# Side-chain replacements in a nanobody against a MobA-like NTP transferase domain-containing protein

Target sequence: MDDYASHSPLVGASRGFENSSGEYTLLLPCDTPFLSAEILLLLMELCVNRDAAVPRWPNDYIEPLQAVYRTRAALAASKKALNEGRMDMRSMIGNLKRVRYVSTIVLREIDPELRTFFNVNTPADLKMAELILEKER

Starting nanobody, numbered sequentially: QVQLQESGGGLVQAGGSLRLSCVASGRTDNFDLNVWFRQAPGKERKFVAAIYDDAIVYAESVKGRFTISRDNAKNTVHLQMNSLKPEDTAVYYCHSFDEKSETFYWGKGTQVTVSS

A model of the two together, with the target as the first chain:
Amino acid sequence: MDDYASHSPLVGASRGFENSSGEYTLLLPCDTPFLSAEILLLLMELCVNRDAAVPRWPNDYIEPLQAVYRTRAALAASKKALNEGRMDMRSMIGNLKRVRYVSTIVLREIDPELRTFFNVNTPADLKMAELILEKER
Amino acid sequence: QVQLQESGGGLVQAGGSLRLSCVASGRTDNFDLNVWFRQAPGKERKFVAAIYDDAIVYAESVKGRFTISRDNAKNTVHLQMNSLKPEDTAVYYCHSFDEKSETFYWGKGTQVTVSS
Repeated sequence: MDDYASHSPLVGASRGFENSSGEYTLLLPCDTPFLSAEILLLLMELCVNRDAAVPRWPNDYIEPLQAVYRTRAALAASKKALNEGRMDMRSMIGNLKRVRYVSTIVLREIDPELRTFFNVNTPADLKMAELILEKER
Repeated sequence: QVQLQESGGGLVQAGGSLRLSCVASGRTDNFDLNVWFRQAPGKERKFVAAIYDDAIVYAESVKGRFTISRDNAKNTVHLQMNSLKPEDTAVYYCHSFDEKSETFYWGKGTQVTVSS
């Protein structure tokens, strides 16, 4: 019954937004050691007064489970996507208005070990793991 | 062509202050990303601080002591370094990225030495 829901990154993200008390929510995968503190802080700063700050590769692939979201907007957007039968994070992001995409080229220059992290952006890295960090702004 | 020139390094006693500057020449547009890195002898180059768009981020080891800033009119990036420690001794490098040309630039570095 919950197996389909528990395998969906969007369902897990929606639960995370619902349970967050902060104005912003940081999503992280199960293997959080791949993302440096400097990158997380940059994404949080870039999300101020936006609905999301999402890493994006030159080929337009995005990293939606390693991103910062404005909690209330993302909750509403995730619920809308789920109610429409959509199970993917890109559908939720399509329901947001003020999305800032952050070039992975820039992120790699700030943290060279990020190259290793983004080289492991396979479907297996989509397992649900959420670390919610509050940002008052 | 485009060149980055650091200045403001030198020898200072612990607890002192230095202000580094990085001036870009050969262009009139400002960079999208400006970063300071540092490299101590025999160690890997490490991130210090960055400005990207309207966001600023610092390495944990320098938070509250260093301030990065940008003077767009002069195409100059600064690093104000206060409460310096011997561990801050390194060559400091200016690093910039222009998204339009997708080109990275490095300065030649400026030595900062903090004596105890």

All structures and effects described here are a model's predictions, and none has been checked by experiment.

## Round 1: Val57Gly and Tyr58Trp

Val57Gly and Tyr58Trp, both in the binder's CDR2, have a negative predicted effect. In the parent sequence, Val57 rests against target Glu38 and Leu42, while Tyr58 only grazes Glu38. The variant cannot be placed reliably. Glycine plausibly leaves Leu42 uncovered, although the bulky tryptophan may also contribute.

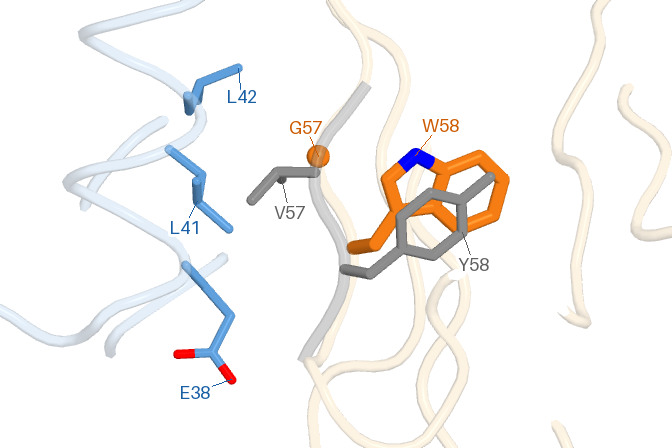
Val57Gly and Tyr58Trp beside target Glu38, Leu41 and Leu42, with old side chains gray, new ones orange and target residues blue. These views use one predicted model apiece and draw its polar contacts as dashes; the text follows the consensus of the predictions, so the two can differ.

## Round 2: Ser101Glu

The predicted effect of Ser101Glu in CDR3 is neutral, and the parent sequence stays. Ser101 has no lasting contact with the target, and the variant's position is too uncertain to assign glutamate a partner.

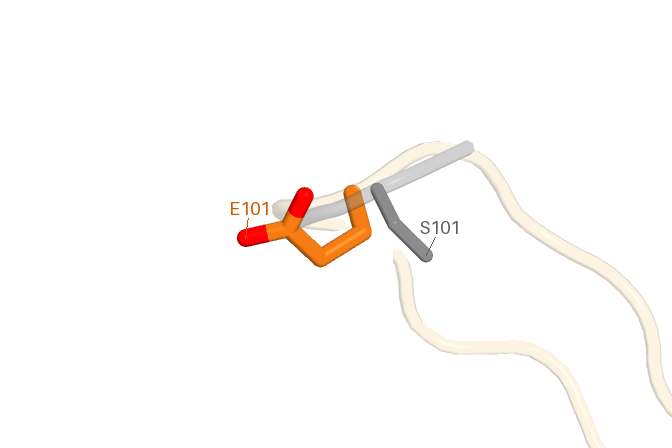
Ser101Glu, with no target residue near enough to be drawn.

## Round 3: Leu33Tyr and Ala59Asp

Combining Leu33Tyr in CDR1 with Ala59Asp in CDR2 gives a negative predicted effect. Leu33 originally meets target Val106, and Ala59 brushes target Glu38. The new contacts are unresolved. Tyrosine's hydroxyl may suit the nonpolar valine poorly, or aspartate may repel the glutamate.

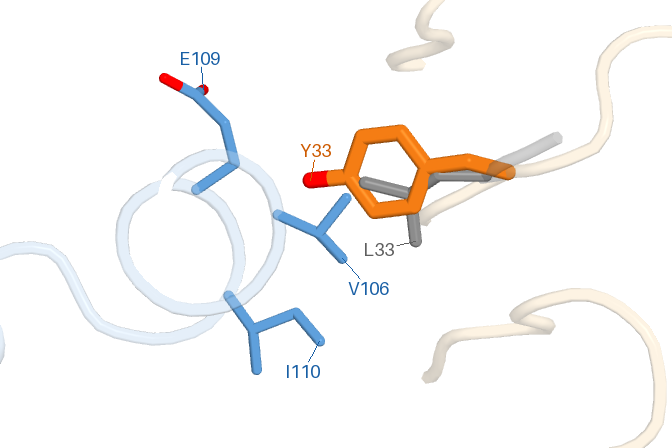
Leu33Tyr, overlaid on the parent's pose, near target Val106, Glu109 and Ile110.

## Round 4: Leu33Tyr and Phe97Trp

With Leu33Tyr joined by Phe97Trp in CDR3, the predicted effect is again negative. Both original side chains lean on target Val106, so enlarging them could crowd it, though no dependable structure shows this. Tyr33 now appears in two unfavorable pairs, but neither isolates it.

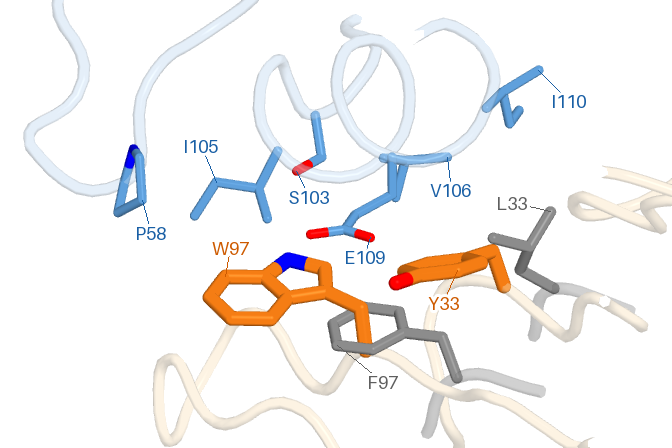
Leu33Tyr and Phe97Trp near target Ile105, Val106, Glu109 and Ile110.

## Round 5: Ala55Ile

On its own, Ala55Ile in CDR2 has a negative predicted effect. Alanine's methyl group sits against Glu45 and Leu46 on a target helix. The model finds no convincing fit for the variant, perhaps because isoleucine, which branches close to the backbone, needs more room.

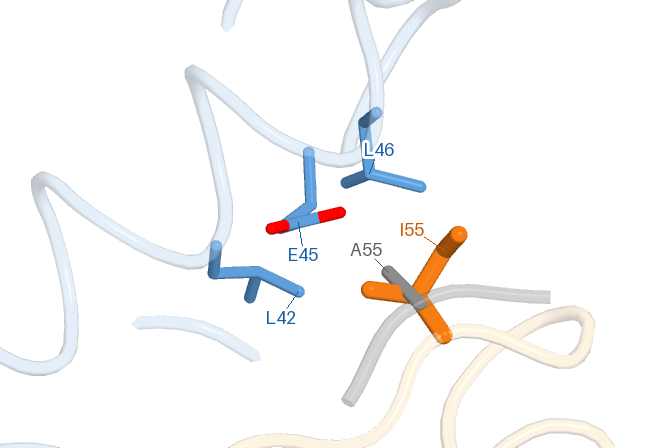
Ala55Ile beside target Leu42, Glu45 and Leu46.

## Round 6: Ala55Met

For Ala55Met, the predicted effect is also negative. Methionine is unbranched and flexible, yet no clear arrangement replaces alanine's contacts with target Glu45 and Leu46. Taken together, the two replacements suggest that size, more than branching, limits this position.

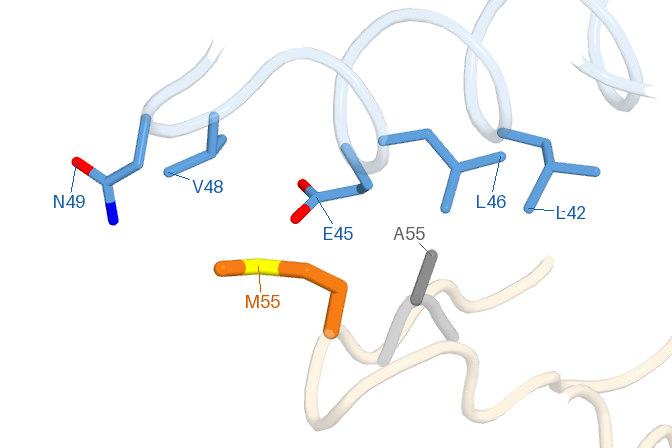
Ala55Met beside target Leu42, Glu45, Leu46, Val48 and Asn49.

## Round 7: Tyr52Ser and Ile56His

The CDR2 pair Tyr52Ser and Ile56His is negative in its predicted effect. Tyr52 covers a hydrophobic patch formed by target Leu42, Leu46, Val102 and Val106, whereas Ile56 scarcely reaches target Glu45. Losing the ring is the likelier cause, but the replacements come together and their contacts are uncertain.

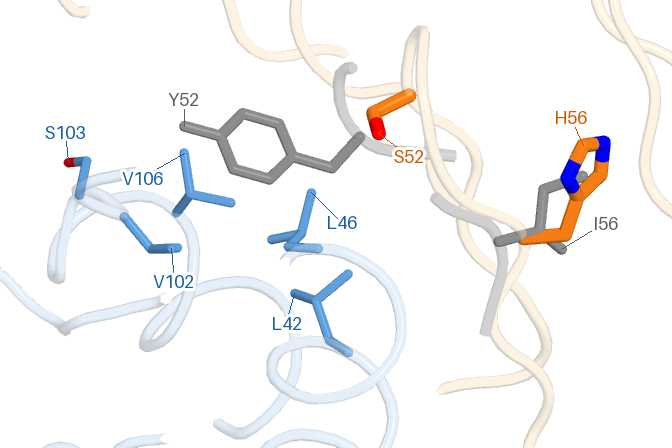
Tyr52Ser and Ile56His, overlaid on the parent's pose, near target Leu42, Leu46, Val102 and Val106.

## Round 8: Leu33Ile and Asp53Thr

A negative predicted effect follows from Leu33Ile in CDR1 with Asp53Thr in CDR2. In the parent sequence, Leu33 touches target Val106 and Asp53 forms a salt bridge with target Arg100. Threonine removes that negative charge, and isoleucine shifts the branch point. Without a reliable pose, either change could be responsible.

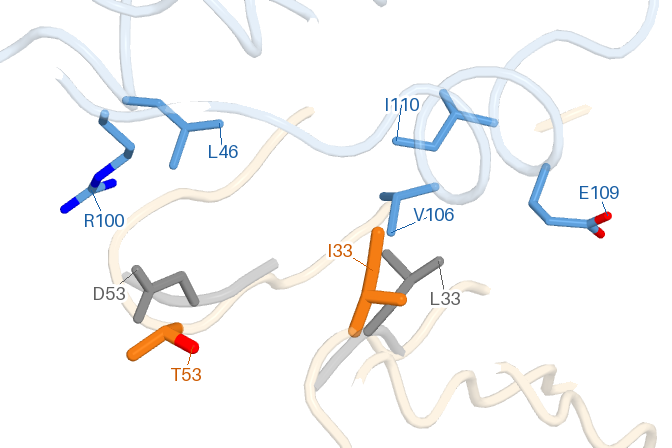
Leu33Ile and Asp53Thr, overlaid on the parent's pose, near target Arg100, Val106, Glu109 and Ile110.

## Round 9: Leu33Phe and Tyr52Lys

Together, Leu33Phe and Tyr52Lys have a neutral predicted effect and are not carried forward. Lys52 keeps tyrosine's contacts with target Leu46 and Val102 but loses Leu42 and Val106. Phe33 extends beyond leucine's contact with target Val106 to Leu42, Val102 and Ile110, so one ring may compensate for the other.

Elsewhere, binder Arg45 gains a salt bridge with target Glu109, while binder His95 loses its hydrogen bond and packing there. Binder Phe97 and Glu102 also pick up target Ser103 and Pro58, respectively. Gains and losses appear to balance.

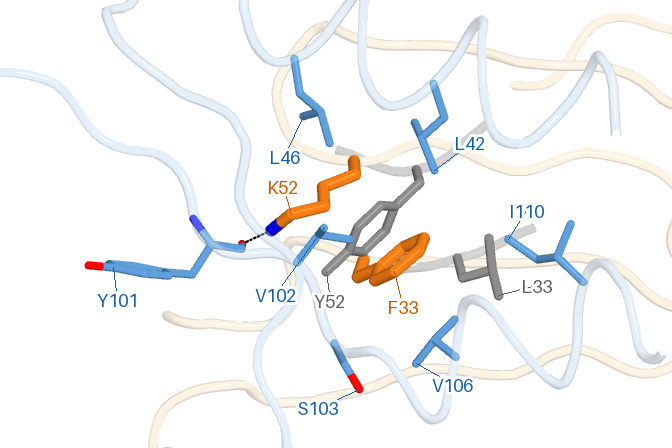
Leu33Phe and Tyr52Lys among target Leu42, Leu46, Val102, Val106 and Ile110.

## Round 10: Phe97Pro

Phe97Pro in CDR3 produces a negative predicted effect. Phenylalanine lies against target Val106, and the variant has no well-defined placement. Proline probably forfeits that hydrophobic contact and may also distort the backbone.

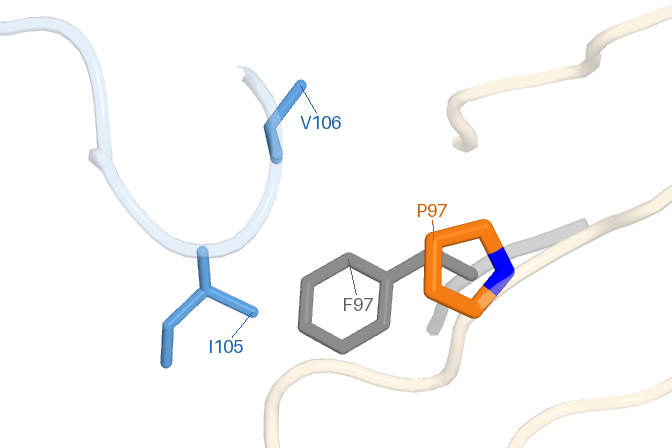
Phe97Pro, overlaid on the parent's pose, beside target Ile105 and Val106.

## Round 11: Asp53Glu and Thr103Lys

The predicted effect of Asp53Glu in CDR2 with Thr103Lys in CDR3 is positive, and this variant becomes the parent sequence. Glu53 preserves the salt bridge with target Arg100, and its extra methylene may allow better geometry. Neither threonine nor lysine at binder position 103 holds a steady target contact. Because the partners are unchanged, the contacts do not reveal which replacement helps.

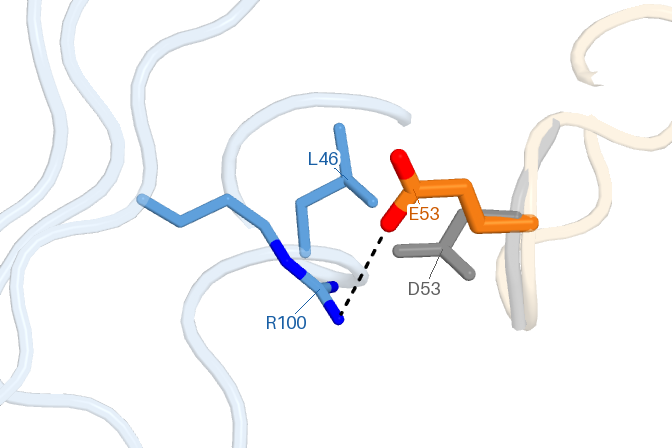
Asp53Glu beside target Leu46 and Arg100.

## Round 12: Asp54Gly and Tyr58Ser

Adding Asp54Gly and Tyr58Ser in CDR2 has a positive predicted effect, and both join the parent sequence. Gly54 gives up aspartate's salt bridge with target Arg100 and makes no stable contact. Ser58, like tyrosine, merely skims target Glu38. These contacts do not explain the gain. Possibly Glu53 suffices for the arginine while glycine relaxes the turn.

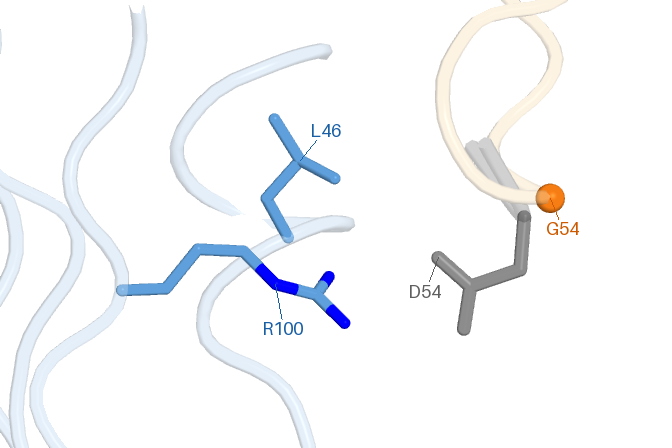
Asp54Gly near target Leu46 and Arg100.

## Round 13: Tyr52Arg and Ser58Asn

For Tyr52Arg with Ser58Asn, both in CDR2, the predicted effect is strongly negative. In the current parent sequence, Tyr52 presses against target Leu46 and Val106, and Ser58 hardly meets target Glu38. No trustworthy pose emerges. Arginine would bring charge to a nonpolar patch near target Arg100, without the Phe33 that accompanies lysine in round 9, although asparagine may share the cost.

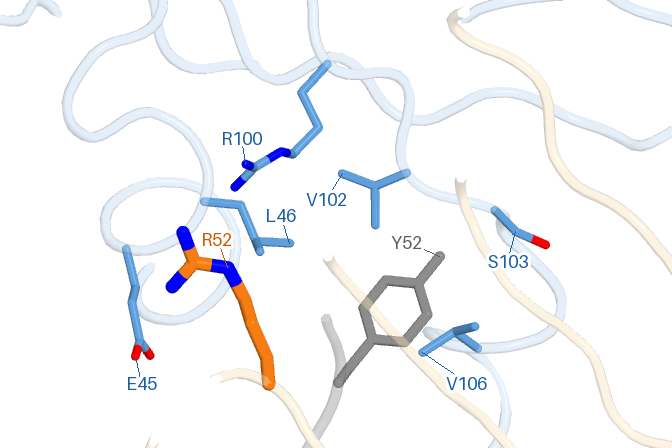
Tyr52Arg near target Glu45, Leu46, Arg100, Val102 and Val106.

## Round 14: Tyr52Ile

Tyr52Ile alone has a strongly negative predicted effect. The ring against target Leu46 and Val106 is removed, and isoleucine's contacts cannot be established. Hydrophobicity is apparently not enough, and the patch seems to need the reach and broad face of an aromatic side chain.

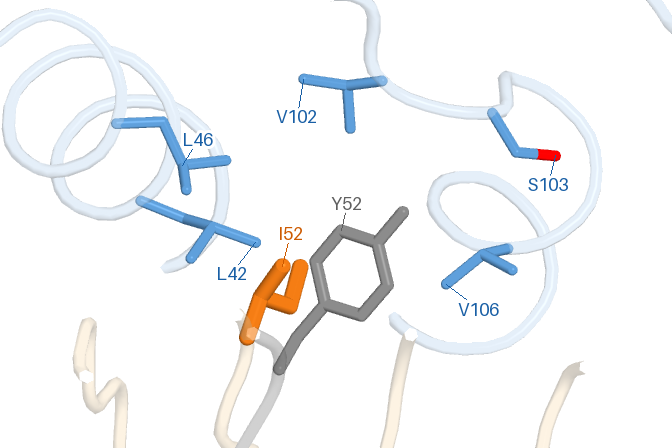
Tyr52Ile beside target Leu42, Leu46, Val102 and Val106.

## Round 15: Phe104Pro

Phe104Pro in CDR3 has a strongly positive predicted effect and is kept. Phenylalanine lies against target Ile105 and Glu109, whereas proline only brushes Glu109. New contacts appear elsewhere, however: binder framework Phe37 meets target Ile110, binder Val57 reaches target Leu41, and binder Phe97 adds target Glu109. The smaller, more rigid residue may let the nanobody settle more closely against the helices.

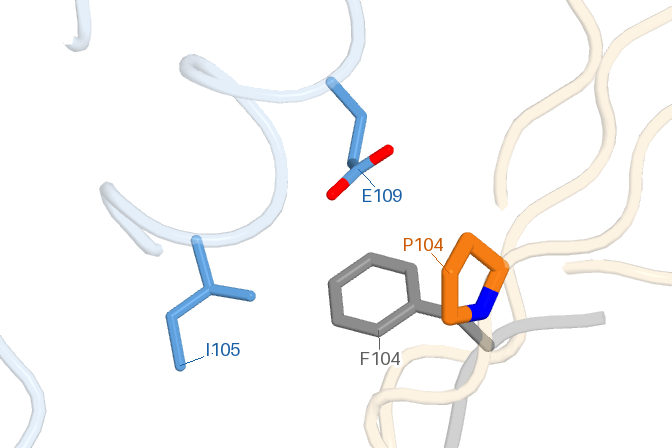
Phe104Pro beside target Ile105 and Glu109.

## Asp53Glu, Asp54Gly, Tyr58Ser, Thr103Lys and Phe104Pro together

The best design carries these five replacements. Their combined predicted effect is strongly positive relative to the start, although confidence in the modelled interface is only moderate.

Final sequence: QVQLQESGGGLVQAGGSLRLSCVASGRTDNFDLNVWFRQAPGKERKFVAAIYEGAIVSAESVKGRFTISRDNAKNTVHLQMNSLKPEDTAVYYCHSFDEKSEKPYWGKGTQVTVSS

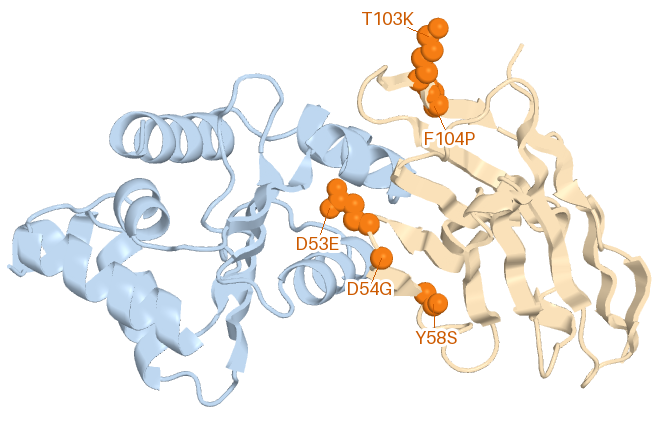
The final complex, with the target pale blue, the binder pale orange and side chains that differ from the start as orange spheres.

## What this target wants from a binder

The predictions favor nonpolar cover for the target's helical residues Leu41, Leu42, Leu46, Ile105, Val106 and Ile110. The binder supplies it with aromatic Tyr52 and Phe97, aliphatic Leu33 and Val57, small Ala55, and framework Phe37 and Phe47. Among polar contacts, the best design keeps an acidic residue at position 53 for target Arg100 and a hydrogen bond from His95 to target Glu109, while the salt bridge from position 54 appears dispensable. Proline at binder position 104 gives the only gain traceable to a single replacement.

The predictions disfavor enlarging binder Ala55, putting proline at 97, and removing the ring at 52 without compensation nearby. Binder Tyr33, Thr53, Gly57 and Trp97 also warrant caution, although each appears only in paired replacements.